# Substitutions in a minibinder against a hemerythrin-like protein

The target is a hemerythrin-like domain-containing protein, of which the sequence below may represent one domain. Its binding site lies across several helices and mixes nonpolar, polar and charged side chains.

Target sequence: MTQEFDIRTQDMPATMRVLLDEYPRDSWEAHPGFREKTRHWLGAHEMFRRLGELVRRETELYLEKSRASDDFAGRLSYYGNALVANLHGHHTWEDKNYFPELSAADPRFDRGLEILEKDHQELDHVLDSFTRTANRAIKLIHLDENQAHEETGRLHGLAGTIETFLDRHLADEEELAVPIILHHRLRG

Starting minibinder, 63 residues: DDDDDDEEIKKIILSSIENILKKLAEDGDEDLKKFIKYSRSLVKYYGDEELYESAEEIIEKYL

In silico complex, binder last:
């Protein structure tokens, strides 16, 4: 029984995107309902995208022998912990507070919100595997460099999975939530 | 079991900001300015005034 991640590859149903047609991304900044809270929410998503890029870059540098082993271990610990902890806190807050607010405003999109909540559950599984693999790679650096290299190869694959997941998931989340906020003037 | 007022979550946010900014600054990484901006967005998104003030104290070290 091989563990595989059940990462969504299907697009959001077309019915979940009907407000995006009315409020396309390039219209958001100019809309009077686009307020500071929504801008900061989008900014938080950019942090996650950049942390994912940094983590993947560090695994590549180590695998290419362009980063000393102890330096890599420190960077992986800093960037990896930041990615995992902040992303977990962020989507937990969304499930508990943000998505219920959106659902109350427009129940037509409940199926889309459920898809995004399921995404969060699968992302947690990926992040858990990333953490275990990263911890093993760090320990192996001092015990068996060849095995550390192999484990970091596995970690690089997980980092790529996280990056691809975030690109799809965060975009879908933004394209669902922002139109609801603008349409219903949830921020005024 | 988790609460959006959980002081443990706020401590993690502040620690993450400090660790990221410190390492980017030590390396002279081009992304330092971008991460300062994103750290502010994250903190303002939560809307907690004490968290915001604590984060700004950390960020000021790297401006």
């Amino acid at each position: 029984m091989t563990q595989e991640f059940d990462i969504r590859t299907q697009d959001m149903p077309a019915t979940m995107r009907v407000l995006l047609d009315e409020y396309p991304r390039d219209s958001w900044e100019a809309h009077p309902g686009f307020r500071e809270k929504t801008r900061h929410w989008l900014g938080a998503h950019e942090m996650f995208r950049r942390l994912g890029e940094l983590v993947r870059r560090e695994t590549e540098l180590y695998l290419e022998k362009s980063r000393a082993s102890d330096d890599f271990a420190g960077r992986l610990s800093y960037y990896g912990n930041a990615l995992v902890a902040n992303l977990h806190g962020h989507h937990t807050w969304e499930d508990k507070n943000y998505f219920p607010e959106l659902s109350a405003a427009d129940p037509r999109f409940d199926r889309g919100l459920e898809i995004l909540e399921k995404d969060h559950q699968e992302l947690d599984h990926v992040l858990d595997s990333f953490t275990r693999t990263a911890n093993r790679a760090i320990k192996l650096i001092h015990l068996d460099e060849n095995q550390a290299h192999e484990e970091t190869g596995r970690l690089h694959g997980l980092a790529g999975t996280i990056e691809t997941f975030l690109d799809r998931h965060l975009a879908d989340e933004e394209e669902l939530a922002v139109p609801i906020i603008l349409h219903h003037r949830l921020r005024g | 079991d988790d609460d959006d007022d959980d002081e443990e979550i706020k401590k993690i946010i502040l620690s993450s900001i400090e660790n990221i900014l410190k390492k980017l600054a030590e390396d002279g990484d081009e992304d330092l300015k971008k991460f300062i901006k994103y750290s502010r967005s994250l903190v303002k998104y939560y809307g907690d005034e004490e968290l915001y003030e604590s984060a700004e104290e950390i960020i000021e070290k790297y401006l």

The binder meets this site mainly through its first and second helices. Each variant is made from, and compared with, the best design so far, called the current lead. All structures and binding outcomes here are computed predictions, not experimental measurements.

## S to D at position 41

Binder S41, in helix 2, rests against target H40 and G43. Aspartate is expected to leave binding about unchanged, and the starting design remains the current lead. D41 adds a hydrogen bond to H40, perhaps offset by loss of the salt bridge between binder D29 and target R57.

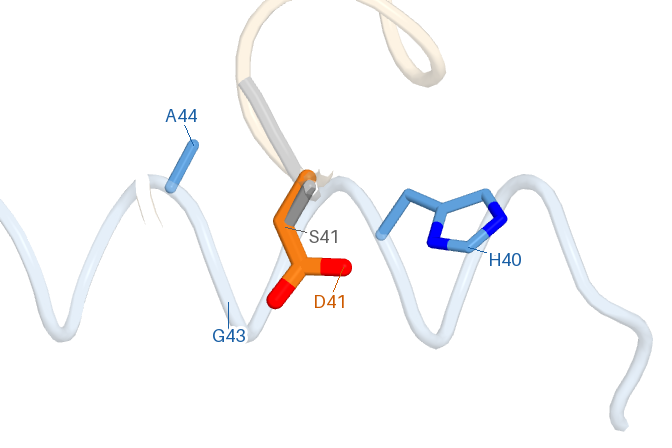
S to D at position 41, with the old side chain gray, the new one orange, and target H40, G43 and A44 blue. In every panel, a dashed line is a polar contact in that particular model; a bond that most other predictions lack is treated as absent in the text.

## L to F at position 24

Binder L24, in helix 1, contacts target Y79. With phenylalanine, the prediction is weakened binding relative to the current lead, so leucine stays. The variant cannot be placed reliably on the target; the larger, rigid ring may fit poorly beside Y79.

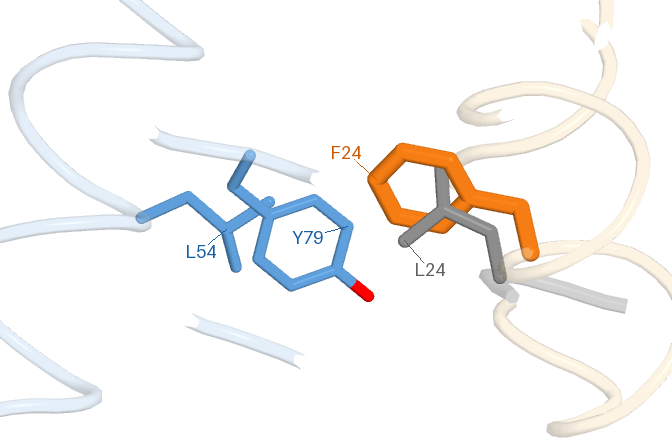
L to F at position 24, with target L54 and Y79.

## D to Q at position 3 and D to S at position 29

Both binder residues lie in loops: D3 has no persistent target contact, while D29 forms a salt bridge with target R57. The pair leaves predicted affinity essentially as is and is not retained. Neither new residue engages the target steadily, suggesting that the bridge is dispensable.

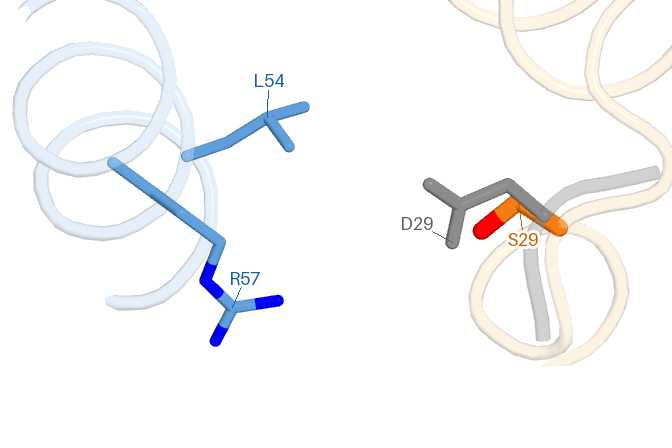
D to S at position 29, with target L54 and R57.

## Y to S at position 45

Binder Y45, in helix 2, lies against target H40, W41, H90 and W93. The computed result for serine is a gain in binding, and this variant becomes the current lead. S45 keeps only H40 and W41, while binder L42 gains contact with target F48 and binder D29 loses its salt bridge. Removing a bulky ring may let the helix settle more favorably.

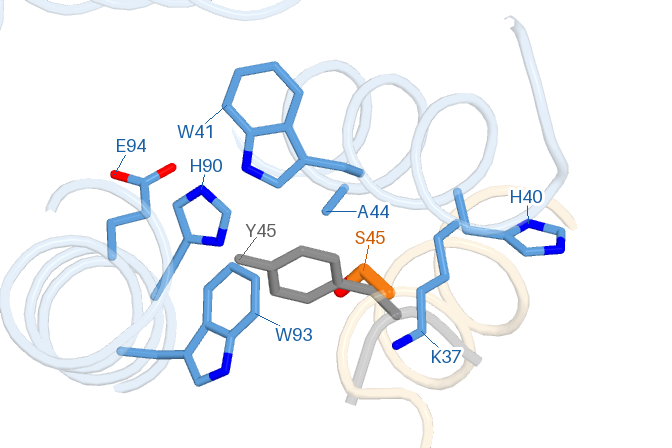
Y to S at position 45, with target residues including H40, W41, H90 and W93.

## I to M at position 20 and Y to F at position 38

Binder I20, in helix 1, contacts target L51 and A82; binder Y38, in helix 2, meets target E46, M47 and R50. Together the substitutions are expected to weaken binding greatly, and both are discarded. No dependable bound arrangement emerges, and the effect of reshaping position 20 cannot be separated from that of losing the tyrosine hydroxyl.

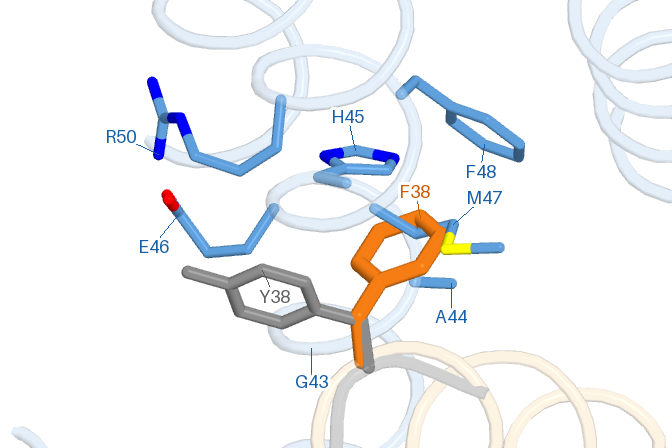
Y to F at position 38, overlaid on the earlier design's pose, near target E46, M47 and R50.

## I to Y at position 20 and L to K at position 42

Binder I20 faces target L51 and A82, and binder L42, in helix 2, touches target A44 and F48. Modelled binding is much weaker than that of the current lead, which stands. The variant's placement is uncertain. A large ring at 20 or a charge at 42 could each disrupt these nonpolar contacts.

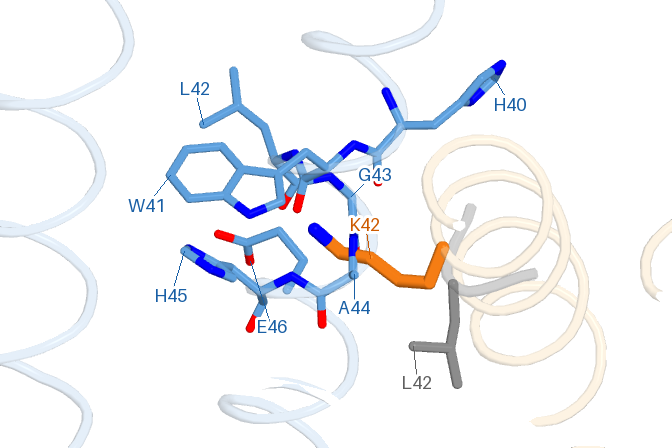
L to K at position 42, overlaid on the earlier design's pose, near target H40, G43 and A44.

## D to N at position 5 and D to P at position 27

In helix 1, binder D5 grazes target K96, and binder D27 forms a salt bridge with target R75. The pair lowers predicted affinity and is dropped. New contacts cannot be assigned reliably. Proline removes the charge that pairs with R75 and may distort the helix, although N5 could also contribute.

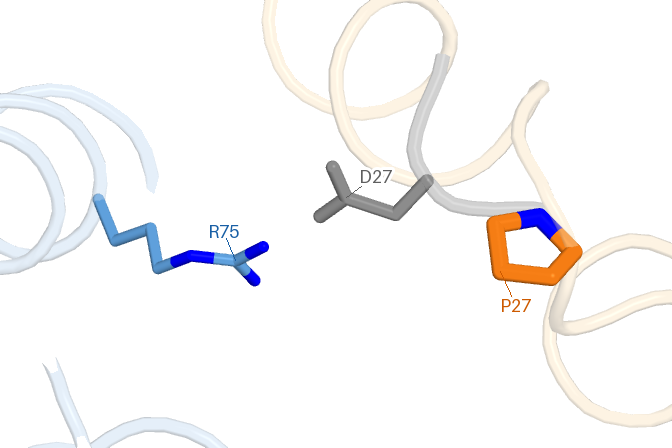
D to P at position 27, overlaid on the earlier design's pose, with target R75.

## K to E at position 44

Binder K44, in helix 2, leans against target H40. For glutamate, the computed binding result is near parity with the current lead, and lysine is kept. E44 makes the same contact, suggesting that the sign of the charge matters little here.

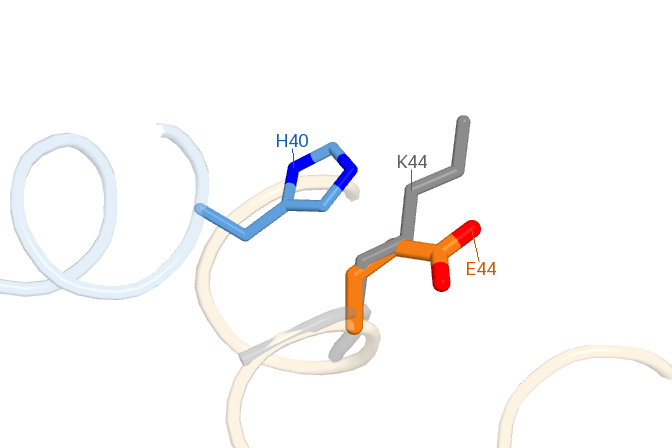
K to E at position 44, with target H40.

## Y to W at position 38 and S to D at position 41

Binder Y38 lies across target E46, M47 and R50, and binder S41 adjoins target H40 and G43. These substitutions are expected to strengthen binding greatly, and both enter the current lead. The neighbors are preserved, D41 hydrogen-bonds to H40, and binder D31 gains a salt bridge with R50. Because D41 alone makes little difference in the starting design, the gain may reflect the broader tryptophan ring or a combined effect.

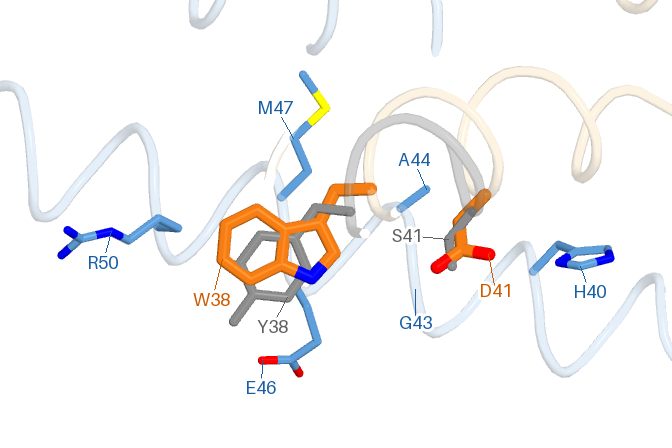
Y to W at position 38 and S to D at position 41, near target H40, E46, M47 and R50.

## I to A at position 13 and I to L at position 20

In helix 1, binder I13 only skims target A85, N86 and G89, whereas binder I20 sits against target L51, Y79 and A82. The prediction is improved binding, and both substitutions are carried forward. A13 brushes N86 and L20 keeps the same partners. Binder D2 gains a salt bridge with target K96, while binder D27 approaches the similarly charged target D71. Less bulk at 13 or different branching at 20 may improve the fit.

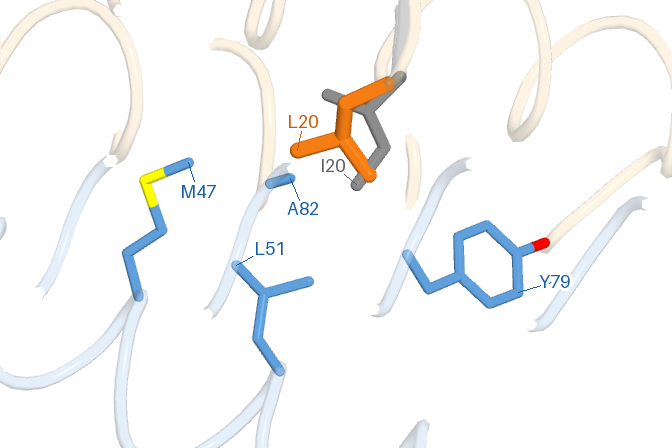
I to L at position 20, with target M47, L51, Y79 and A82.

## L to N at position 42

Binder L42 now contacts target A44, M47 and N86. Asparagine sharply reduces predicted affinity and is rejected. The complex is no longer well defined. Since this substitution is made alone, it points to a need for leucine's hydrophobic surface, which a polar amide of similar size cannot supply.

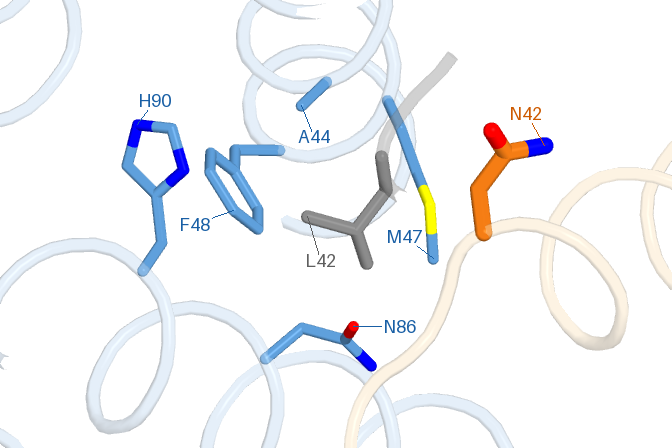
L to N at position 42, with target A44, M47, F48, N86 and H90.

## S to T at position 16 and W to L at position 38

Binder S16, in helix 1, hydrogen-bonds to target N86, and binder W38 covers target G43, E46, M47 and R50. The computed result is a gain in binding, making this variant the current lead. T16 preserves the hydrogen bond, L38 retains all but G43, and binder K34 comes against R50. An aromatic ring at 38 thus appears unnecessary, though the contacts do not reveal which substitution helps.

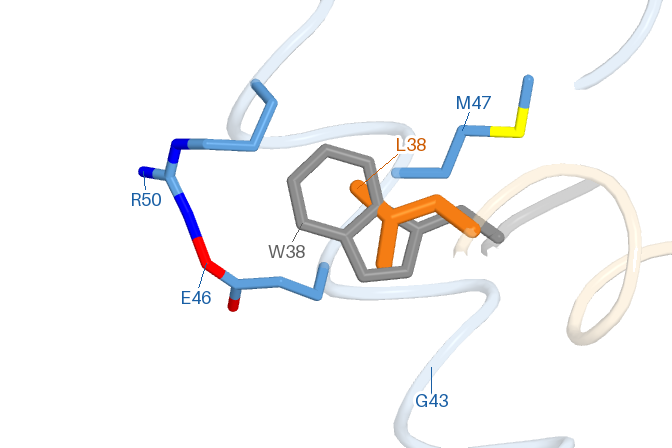
W to L at position 38, with target G43, E46, M47 and R50.

## I to K at position 12 and K to L at position 34

Binder I12, in helix 1, makes marginal contact with target A85, and binder K34, in helix 2, rests on target R50. Binding is expected to stay about the same, and neither substitution is adopted. K12 lies against A85 and L34 against R50. Elsewhere, binder D31 regains its bridge to R50 and binder D27 loses a hydrogen bond to target Y79, among other shifts that may cancel.

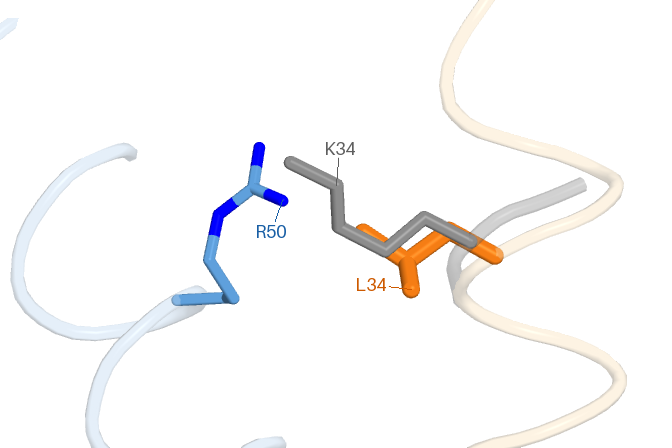
K to L at position 34, with target R50.

## L to N at position 42 and L to Y at position 51

Binder L42 touches target A44, M47 and N86; the binder's own L51, in helix 3, has no lasting target contact. Modelled binding falls far below that of the current lead, which is retained. No reliable binding geometry is found. N42 alone produces a large loss, so little can be inferred about Y51.

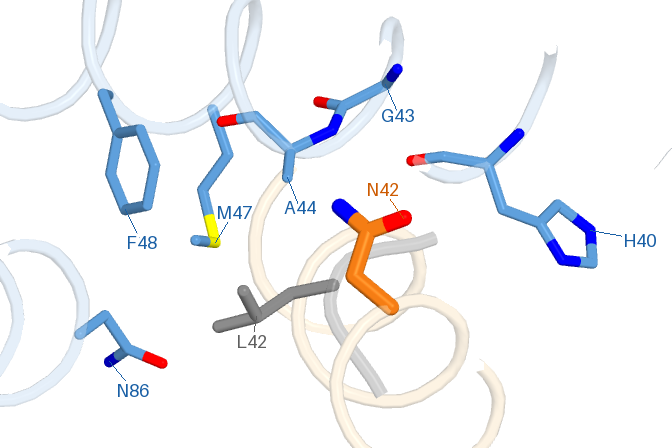
L to N at position 42, near target A44, M47, F48 and N86.

## L to N at position 42 and Y to Q at position 46

Binder L42 meets target A44, M47 and N86. One turn along, binder Y46 contacts target W93 and hydrogen-bonds to the backbone of target H90. The pair greatly lowers predicted affinity and is set aside. The new contacts are uncertain, and N42 could again explain the loss, leaving the effect of Q46 unresolved.

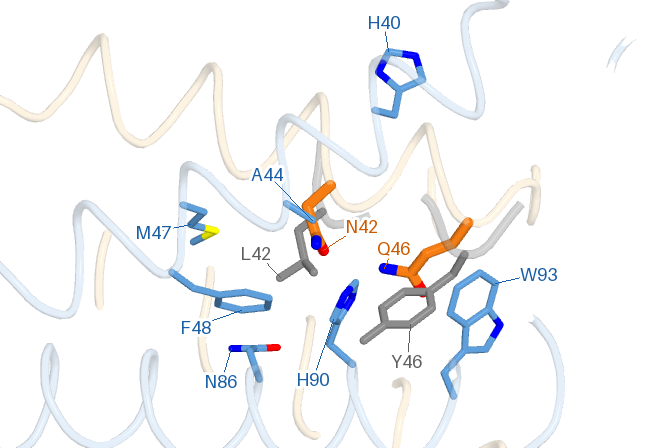
L to N at position 42 and Y to Q at position 46, overlaid on the earlier design's pose, near target A44, M47, H90 and W93.

## L to G at position 24 and K to I at position 44

Binder L24 adjoins target Y79, and binder K44 adjoins target H40. The computed result is a large loss of binding, so the current lead stands. I44 still touches H40, but G24 loses Y79 and binder L20 loses target L51. Glycine, which removes the side chain and destabilizes helices, is a plausible cause, although it is not tested alone.

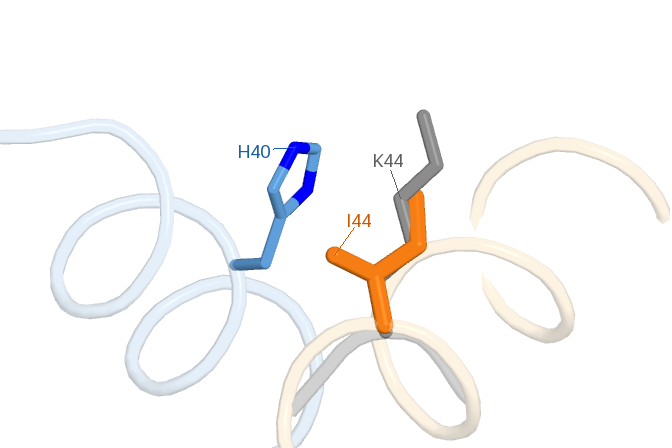
K to I at position 44, with target H40.

## S to N at position 39 and L to P at position 42

In helix 2, binder S39 lightly contacts target M47, and binder L42 sits against target A44, M47 and N86. The substitutions are expected to weaken binding greatly and are not kept. The bound position is poorly defined. Proline probably disturbs both the helix and its nonpolar contacts, while the role of N39 is unknown.

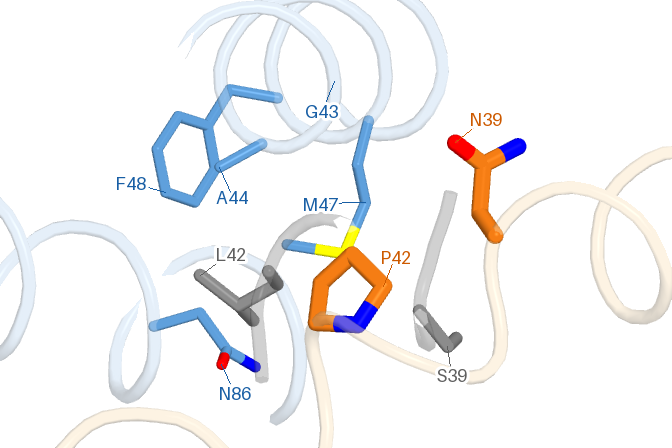
L to P at position 42 and S to N at position 39, overlaid on the earlier design's pose, near target A44, M47, F48 and N86.

## The final design

Best design overall: DDDDDDEEIKKIALSTIENLLKKLAEDGDEDLKKFIKLSRDLVKSYGDEELYESAEEIIEKYL

It carries I to A at position 13, S to T at position 16, I to L at position 20, Y to L at position 38, S to D at position 41 and Y to S at position 45. Its interface is modelled with confidence, and its predicted binding is far better than that of the starting design.

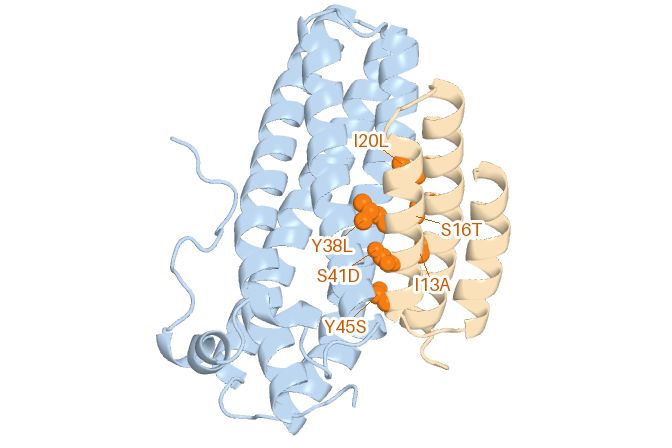
The final complex, with the target pale blue, the binder pale orange, and side chains that differ from the start as orange spheres.

## What the target wants from a binder

The predictions favor medium-sized hydrophobic side chains at the center of the interface. The evidence is clearest for binder L42, against target A44, M47 and N86, and binder L24, against target Y79. Leucine also suits position 20, facing target L51, Y79 and A82, and position 38, beside target M47 and R50. Binder F35 extends this surface to target L54 but is never varied.

Around this center, the favored design hydrogen-bonds through T16 to target N86, D41 to target H40 and Y46 to the backbone of target H90, while its D27 pairs with target R75. Small serine is preferred to tyrosine at binder position 45, despite touching less of the target. Binder positions 3, 12, 29, 34 and 44 appear to tolerate changes in charge.

The predictions argue most directly against asparagine at binder position 42 and phenylalanine at 24. Lysine or proline at 42, glycine at 24, methionine or tyrosine at 20, and proline at 27 also warrant caution, although each is seen only alongside another substitution.